Interviewer: The target is a DUF4292 domain-containing protein from Prevotellaceae.

Target sequence: MRTLRLLSVTACMAALMLATSCSSSKGLGRQRGDQQSEQTANQSKKKSSSASFAAQTSDLTDSVQRQTFLQHVNDNAQFARFITSKIKFSVEVGNQQMTLTGNLKMKRDDVIRLQLMAFGFVEAGRLEFTPDYVLIIDRINKQYLKVPYSQLDFLRNSNIDFYVLQSLFWNELFQPGKTRLLDSHLKSFRAEAGADDDVVIALEDGKLSYRWLADHSEAQVKMANIKYEDKYRGNYQLNWDYEDFRKEDGRSKAFPMTHKVIFNTPKKDIKFDMVLNYLGSEDNWETRTELSGKYRQVEIDEILRRFMAL

Starting minibinder sequence: FDNAEEFRESGLPPGELLREFFELYRMALEDLADDDDDSEEAREELERNFRRALRQLLRYIRDNEDDDD

Computed backbone of the complex, before any changes:
């Protein structure tokens, strides 16, 4: 009994960790320094082999060609109002690793929902993101947390709201503070040729750095990265990799069926993977969760204590 | 999707896994009864999913305890 409840609570807490990771950290930046030095050494090896590709993409310094490419990336977004799927969800925190099946249900501009199943047949936990709040439900222990985005330190510090999360899940380029990118907004982005067919897209906003990796030929976003750097609050990084792009029947655009996310915080690193089994557009479901009176609202601090015990 | 990985990660012996399955099923039935969403369709879907998961568990148990043939 307790072991299965810990599994379900840990899965819910891992998903909660996208939201609650910085409460009282001191001097925990050492791990990031080591990672930076390894990446620098690896970068030097790629420059010698990309001369022919550099010629194909070197003209991104031209503002018209850069704007045209960014427009192509922006136009390559999903236009569906719904994305639904069955998922396999894996999470790794410290020495803990678990894999669950579940459901993904999204309605554009309305809700993102992850339903996490215990042993594939009972919903053990639920994450629900709306424009107004984050809802985290533990069905095993009959507990929930419902809070605005501003009460969750990482989301607040990284300027992540519902529309940023939606762009990440929907594999779209984004600018924080915008629900839709217009052509005039694209002037704020930089784009530079990378190795092979890659293009690095960048946006800076104070202590926040946004990076995307896209294919020049497909105008397809393969990676999104959000980095927050602060002397006192610490450094945070979210990296979202997209793989296994498939074009399902009736859809005009390919969609990534594998999502690999790494969330680096001063206290703990979290890794989760989400694999979609298919792309559906089911529209017959309730977009807001209602809980019975048996559920008790918990405080953010209680959830953080459970997470830190991992 | 196959639940074998989740069964292994649980670390529970087969008897405890079976008991936990029925406890989870009982919990899920209680949750349906408490919600305004309680419907015959919702109960049938829960039962179908439980039967599918139980068959996978029984196969997992058999495949990992063949010593007692």
């Amino acid at each position: 009994m307790r072991t299965l409840r810990l599994l379900s609570v840990t899965a819910c807490m891992a998903a909660l960790m996208l939201a609650t990771s910085c409460s009282s950290s001191k001097g925990l930046g050492r791990q990031r320094g080591d990672q930076q030095s390894e990446q620098t050494a690896n970068q030097s090896k790629k420059k010698s082999s990309s001369a022919s590709f550099a010629a194909q993409t070197s003209d991104l310094t031209d503002s018209v060609q850069r704007q045209t490419f960014l427009q192509h990336v922006n136009d390559n977004a999903q236009f569906a109002r719904f994305i639904t799927s069955k998922i396999k969800f894996s999470v790794e925190v410290g020495n803990q690793q678990m894999t669950l099946t579940g459901n993904l249900k999204m309605k554009r501009d309305d809700v993102i929902r992850l339903q996490l199943m215990a042993f594939g047949f009972v919903e053990a936990g639920r994450l629900e993101f709306t424009p107004d709040y984050v809802l985290i439900i533990d069905r095993i222990n009959k507990q929930y947390l419902k809070v605005p985005y501003s009460q969750l330190d990482f989301l607040r510090n990284s300027n992540i709201d519902f529309y940023v999360l939606q762009s990440l899940f929907w594999n779209e380029l984004f600018q924080p503070g915008k629900t839709r990118l217009l052509d005039s907004h694209l002037k704020s982005f930089r784009a530079e040729a990378g190795a092979d067919d890659d293009v690095v897209i960048a946006l800076e906003d104070g202590k926040l750095s946004y990076r995307w990796l896209a294919d020049h030929s497909e105008a397809q976003v393969k990676m999104a990265n959000i980095k927050y750097e602060d002397k006192y609050r610490g450094n945070y990084q979210l990296n979202w990799d997209y793989e296994d792009f498939r074009k399902e029947d009736g859809r005009s655009k390919a969609f990534p069926m594998t999502h690999k996310v790494i969330f680096n915080t001063p206290k703990k690193d979290i890794k989760f993977d989400m694999v979609l089994n298919y792309l559906g557009s089911e529209d017959n479901w309730e977009t807001r969760t209602e809980l019975s009176g048996k559920y008790r609202q918990v405080e953010i601090d209680e959830i953080l204590r459970r997470f830190m015990a991992l | 999707f196959d639940n074998a990985e989740e069964f292994r990660e649980s670390g529970l012996p087969p008897g405890e896994l079976l008991r936990e399955f029925f406890e989870l099923y009982r919990m899920a039935l209680e949750d349906l009864a408490d919600d305004d969403d309680d419907s015959e369709e919702a109960r049938e879907e829960l039962e179908r999913n439980f039967r599918r998961a139980l068959r996978q568990l029984l196969r997992y148990i058999r495949d990992n305890e063949d010593d007692d043939d």

Designer: All structures and outcomes here are computed predictions, untested by experiment.

Interviewer: Will the target be bound less tightly after the binder edits Phe7 to Tyr, Leu12 to Gly and Phe21 to Ile?

Designer: Yes, far less tightly, the prediction says. The binder sits differently, positions 7 and 12 lose the target's Phe119 and Leu4, and Ile21 only grazes target Phe119, where Phe21 meets both it and Phe121. Lost nonpolar contact is a plausible cause.

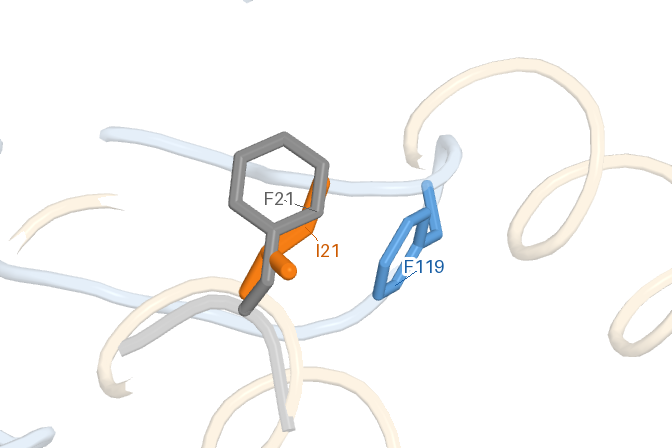
Phe21 to Ile beside target Phe119, with the old binder overlaid on the new pose, the old side chain gray, the new orange and the target blue. Here and below, any dashes link polar atoms that lie close in one sampled model; some don't hold up in repeat predictions, and the text doesn't count them.

Interviewer: Do Phe1 to Tyr, Leu12 to Gln and Phe21 to Trp strengthen or weaken the complex?

Designer: They greatly weaken the modelled complex. The binder can no longer be placed reliably, so what becomes of its contacts with target residues such as Lys88, Leu4 and Phe119 is unclear.

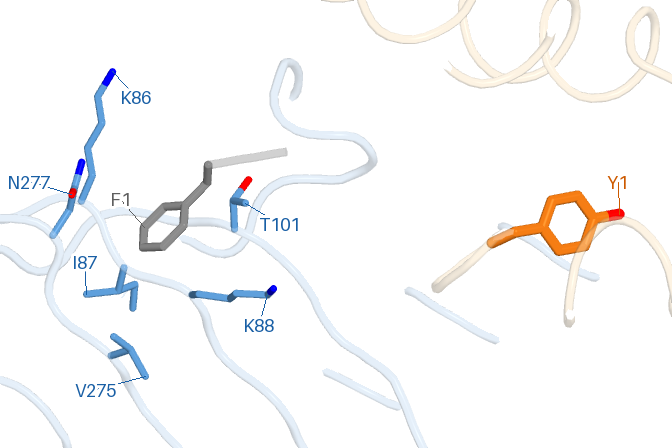
Phe1 to Tyr, overlaid on the earlier pose, near target Lys86, Ile87 and Lys88.

Interviewer: Could Phe1 to Tyr with Asp31 to Glu give a tighter hold?

Designer: No, the predicted hold stays similar, so the starting design stands. Tyr1 keeps the old ring's contacts, suggesting it is not by itself the previous round's problem. Glu31 retains the salt bridge to target Lys142 and adds a hydrogen bond to target Tyr295.

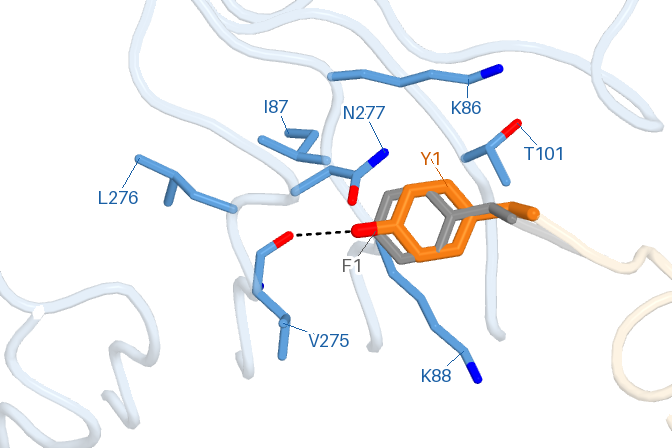
Phe1 to Tyr among target Lys86, Lys88, Thr101 and Asn277.

Interviewer: Does the variant with Phe1 to Leu, Asp34 to Ala and Ala53 to Leu lose affinity?

Designer: Yes, much predicted affinity is lost, and its placement is uncertain. Alanine cannot keep the salt bridge to target Lys294, and leucine may be too large where Ala53 meets target Phe121.

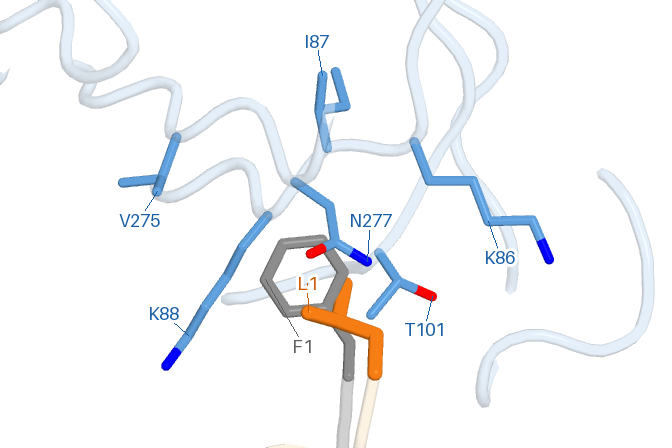
Phe1 to Leu near target Lys86, Ile87 and Lys88.

Interviewer: Is the interaction likely to be reinforced by Phe7 to Arg and Glu20 to Trp?

Designer: No, it is predicted to be severely undermined. Phe7 and Glu20 originally touch the target's Phe119 and Met1. A charge or extra bulk may fit poorly there, but no dependable arrangement emerges to show it.

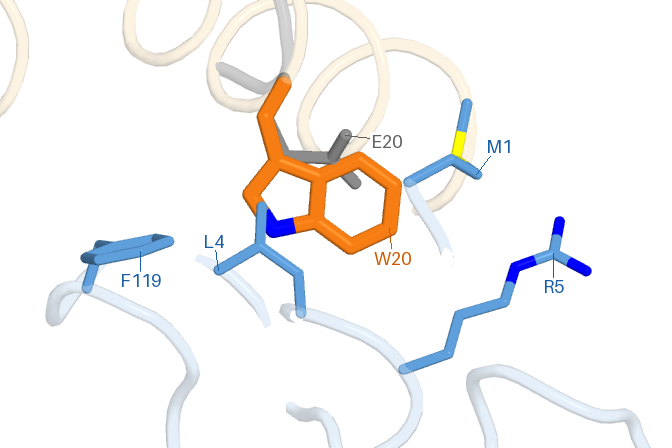
Glu20 to Trp, overlaid on the earlier pose, near target Met1, Leu4 and Phe119.

Interviewer: Will the target be bound less tightly after Glu6 to Asp and Ser10 to Ala?

Designer: Yes, binding is computed to be looser. In the first helix, Ala10 makes fuller contact with target Phe119, but Asp6, perhaps too short, loses the hydrogen bond to that residue's backbone and the contact with target Leu100. The binder's Glu5 also loses its salt bridge to target Lys88.

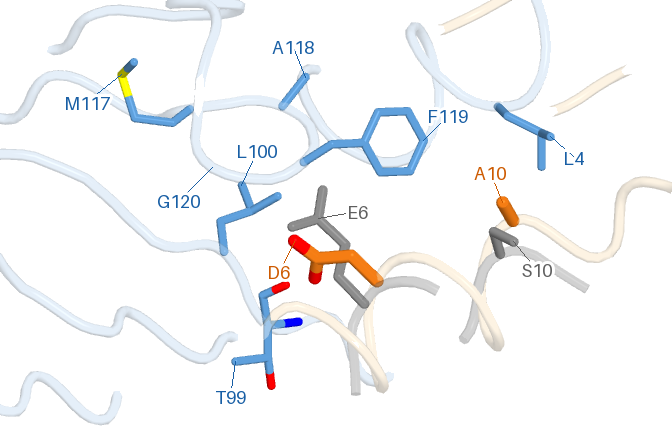
Glu6 to Asp and Ser10 to Ala near target Leu100 and Phe119.

Interviewer: Do Glu5 to Phe, Tyr25 to Phe and Met27 to Leu strengthen or weaken the complex?

Designer: They weaken it in the prediction. Phe5 lies against target Lys88 without the old salt bridge, Leu27 nearly loses target Ile140, and position 25 still only brushes target Phe121. The binder's Asn3 and Glu9 also lose hydrogen bonds to the target's backbone.

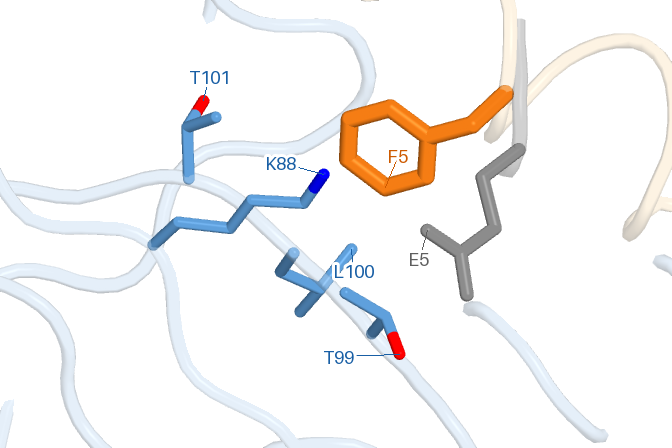
Glu5 to Phe beside target Lys88, Thr99 and Thr101.

Interviewer: Could Phe1 to Asp, Glu6 to Tyr and Ala28 to Ile tighten the hold?

Designer: No, the expected hold is far looser, and the binder shifts. Asp1 gives up the ring's contacts around target Lys88. Tyr6 reaches target Met98 but lacks glutamate's hydrogen bond to the target's Phe119 backbone, while Ile28, like alanine, meets target Val122. No single edit can be blamed.

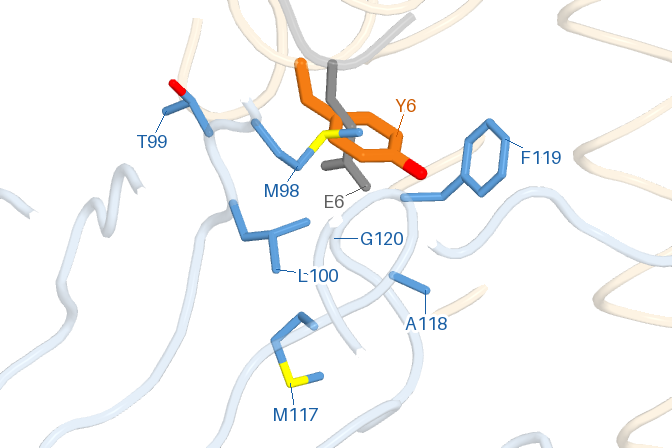
Glu6 to Tyr near target Met98, Leu100 and Phe119.

Interviewer: Does the variant with Glu5 to Met, Phe7 to Leu and Asp35 to Glu lose affinity?

Designer: No, predicted affinity is about the same, and the edits are dropped. Leu7 still meets target Phe119. Position 5 gives up its salt bridge to target Lys88, while Glu35 gains one to target Arg139, possibly compensating.

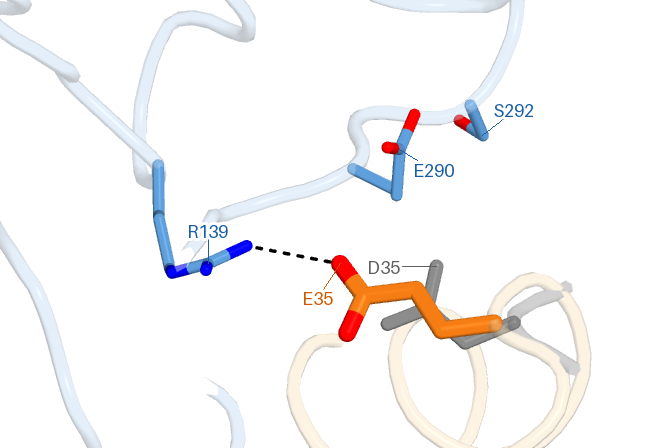
Asp35 to Glu near target Arg139, Glu290 and Ser292.

Interviewer: Is the interaction likely to be reinforced by Glu20 to Leu and Ala53 to Ser?

Designer: Yes, the prediction has it reinforced, and this becomes the best design so far. Position 20, in the second helix, switches from the target's Met1 to its Phe119, a suitable partner for nonpolar leucine. Ser53, in the third, stays against target Phe121 and adds a hydrogen bond to the target's Phe119 backbone. Either edit could be responsible.

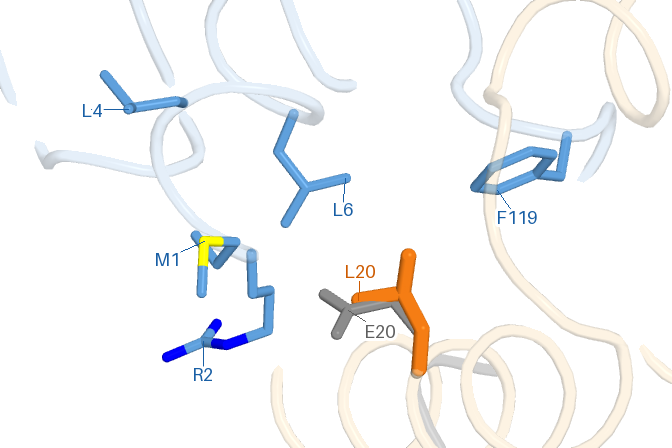
Glu20 to Leu near target Met1, Leu4 and Phe119.

Interviewer: Will that design bind less tightly after Leu20 to Ile, Arg43 to Val and Asn49 to Arg?

Designer: No, it is predicted to bind more tightly, and all three carry forward. Arg49 keeps the contact with target Phe121 and also hydrogen bonds to its backbone, plausibly thanks to its longer reach. Ile20 touches target Phe119 less than leucine does, and position 43 has no lasting contact either way. The binder's Asp31 gains a salt bridge to target Lys294.

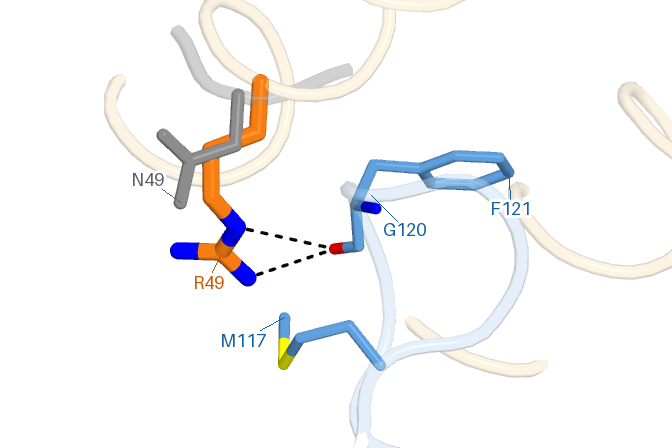
Asn49 to Arg near target Met117, Gly120 and Phe121.

Interviewer: Do Phe1 to Glu and Leu24 to Glu strengthen or weaken the complex?

Designer: They sharply weaken the computed complex. Glu1 lets go of the patch around target Lys88. Leu24, in the second helix, lies against the target's Phe119, Phe121 and Val122, whereas Glu24 keeps only Phe121. A charge is probably costly in such oily surroundings.

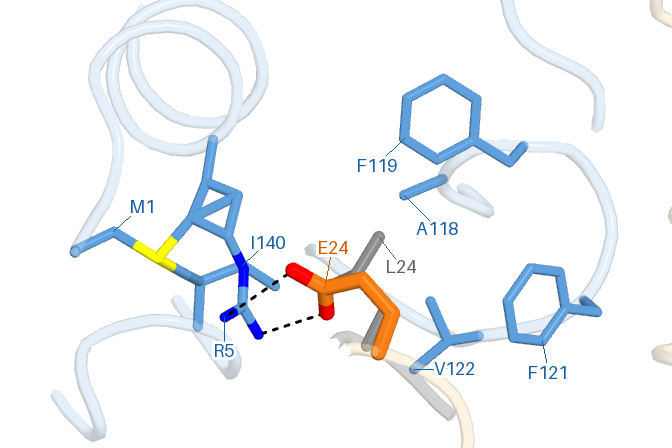
Leu24 to Glu near target Phe119, Phe121 and Val122.

Interviewer: Could Phe1 to Met and Ser in place of Phe21 give a tighter hold?

Designer: Yes, the modelled hold is tighter, making this the best design so far. The binder's Met1 only skims target Lys88, and Ser21 keeps target Phe119 but loses Phe121, so the edited residues' own contacts don't explain the gain. Removing the rings may let neighbours settle: the binder's Asp2 and Glu9 gain hydrogen bonds to target Lys88 and Gln97, and Ile20 closes on target Phe119.

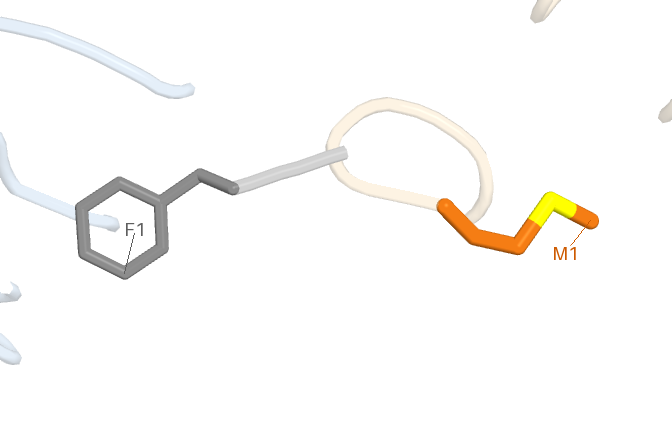
Phe1 to Met, with the old binder overlaid on the new pose and no target residue near enough to draw.

Interviewer: Does the variant with Glu9 to Ile and Arg49 to Phe lose affinity?

Designer: Yes, predicted affinity falls steeply, and the binder sits differently. Neither new side chain can hydrogen bond, which may be why. Glu9's bonds to target Gln97 and Thr99 give way to a nonpolar contact with Met98, and position 49 trades its bond to the target's Phe121 backbone for contact with Phe119.

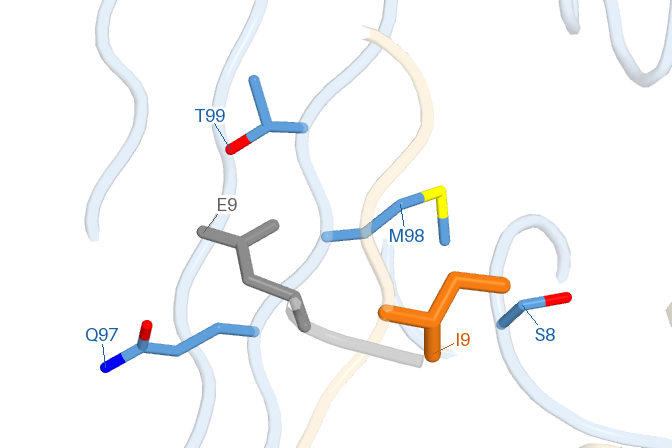
Glu9 to Ile near target Gln97, Met98 and Thr99.

Interviewer: Is the interaction likely to be reinforced by Leu17 to Asn, Ser21 to Phe and Asp34 to Tyr?

Designer: No, it is expected to be badly undermined. Phe21 regains target Phe121, but polar Asn17 hardly reaches target Phe119, which leucine covers, and Ile20 loses that ring too. Tyr34 rests against target Ser292 and Lys294 without the charge needed for the old salt bridge.

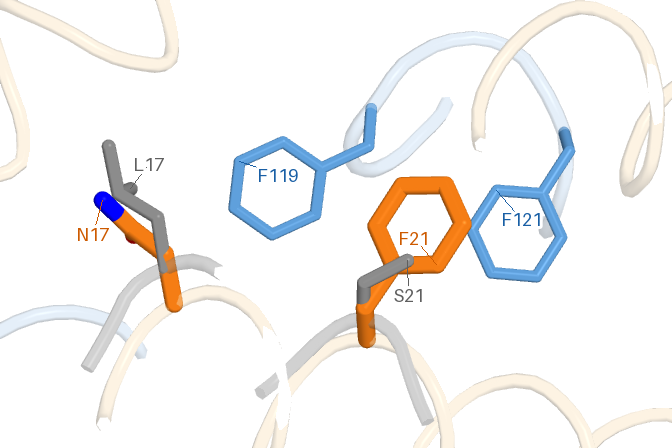
Ser21 to Phe and Leu17 to Asn near target Phe119 and Phe121.

Interviewer: Will the target be bound less tightly after Glu5 to Asp and Glu9 to Asp?

Designer: No, about equally tightly in the prediction, and the edits are not kept. Asp5 preserves the salt bridge to target Lys88, and Asp9 keeps the hydrogen bonds to target Thr99, though not to Gln97. Shorter acids seem adequate here.

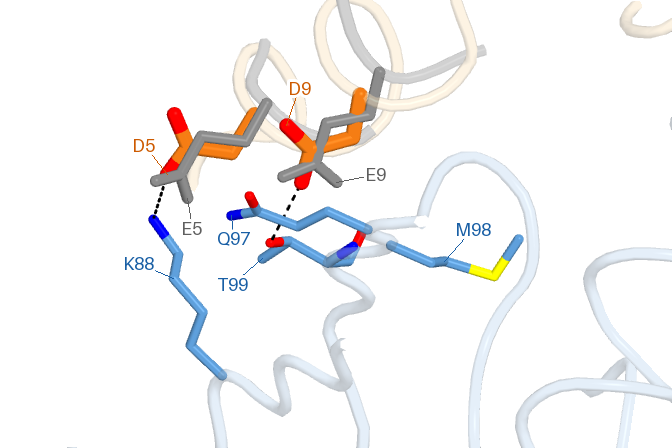
Glu9 to Asp and Glu5 to Asp near target Lys88, Gln97 and Thr99.

Interviewer: Do Glu6 to Thr and Asp34 to Gln strengthen or weaken the complex?

Designer: They weaken the predicted complex. Thr6 bonds to the target's Thr99 backbone but gives up glutamate's contacts with target Leu100 and Phe119. Neutral Gln34 makes a hydrogen bond to target Lys294 in place of a salt bridge, although the binder's Asp35 picks one up.

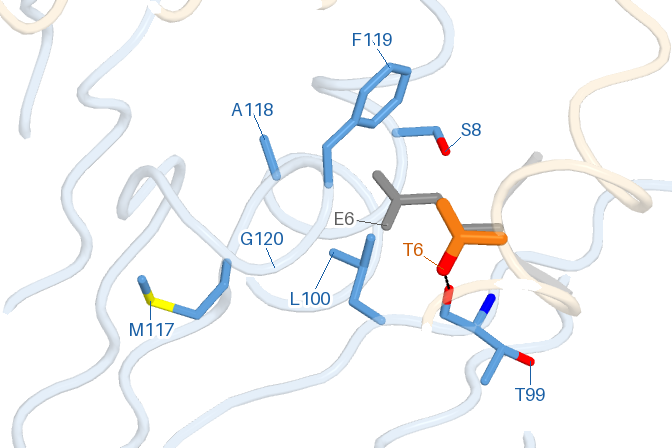
Glu6 to Thr near target Thr99, Leu100 and Phe119.

Interviewer: Which design is best overall?

Designer: The one from the round with Phe1 to Met and Phe21 to Ser, which also carries Ile20, Val43, Arg49 and Ser53. It is predicted to bind far better than the start, with a confidently modelled interface.

Final sequence: MDNAEEFRESGLPPGELLRISFELYRMALEDLADDDDDSEEAVEELERRFRRSLRQLLRYIRDNEDDDD

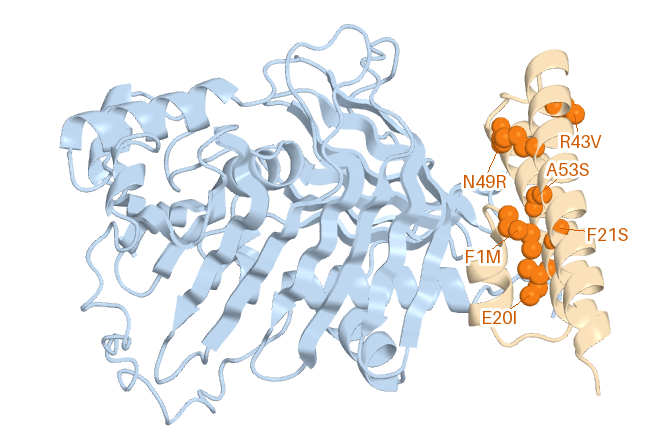
The final complex, with the target pale blue, the binder pale orange and side chains that differ from the start as orange spheres.

Interviewer: So what does this target want from a binder?

Designer: The predictions favor surrounding the target's Phe119 and Phe121 with nonpolar side chains at binder positions 7, 17, 20, 24 and 50, while Asn3, Glu6, Arg49 and Ser53 hydrogen bond to the backbone of those two residues. On either side they favor acids: positions 5 and 9 facing target Lys88 and Thr99, and 31 and 34 facing target Lys142 and Lys294. Either acid seems to serve at 5, 9 and 31, whereas every variant replacing Glu6 fares worse. Rings appear unnecessary at 1, 7 and 21.

They disfavor charged or polar residues at 7, 17 and 24, bulk at 53, nonpolar replacements at 9 and 49, and losing the charge at 34. Since every round combines edits, each of these preferences is an inference.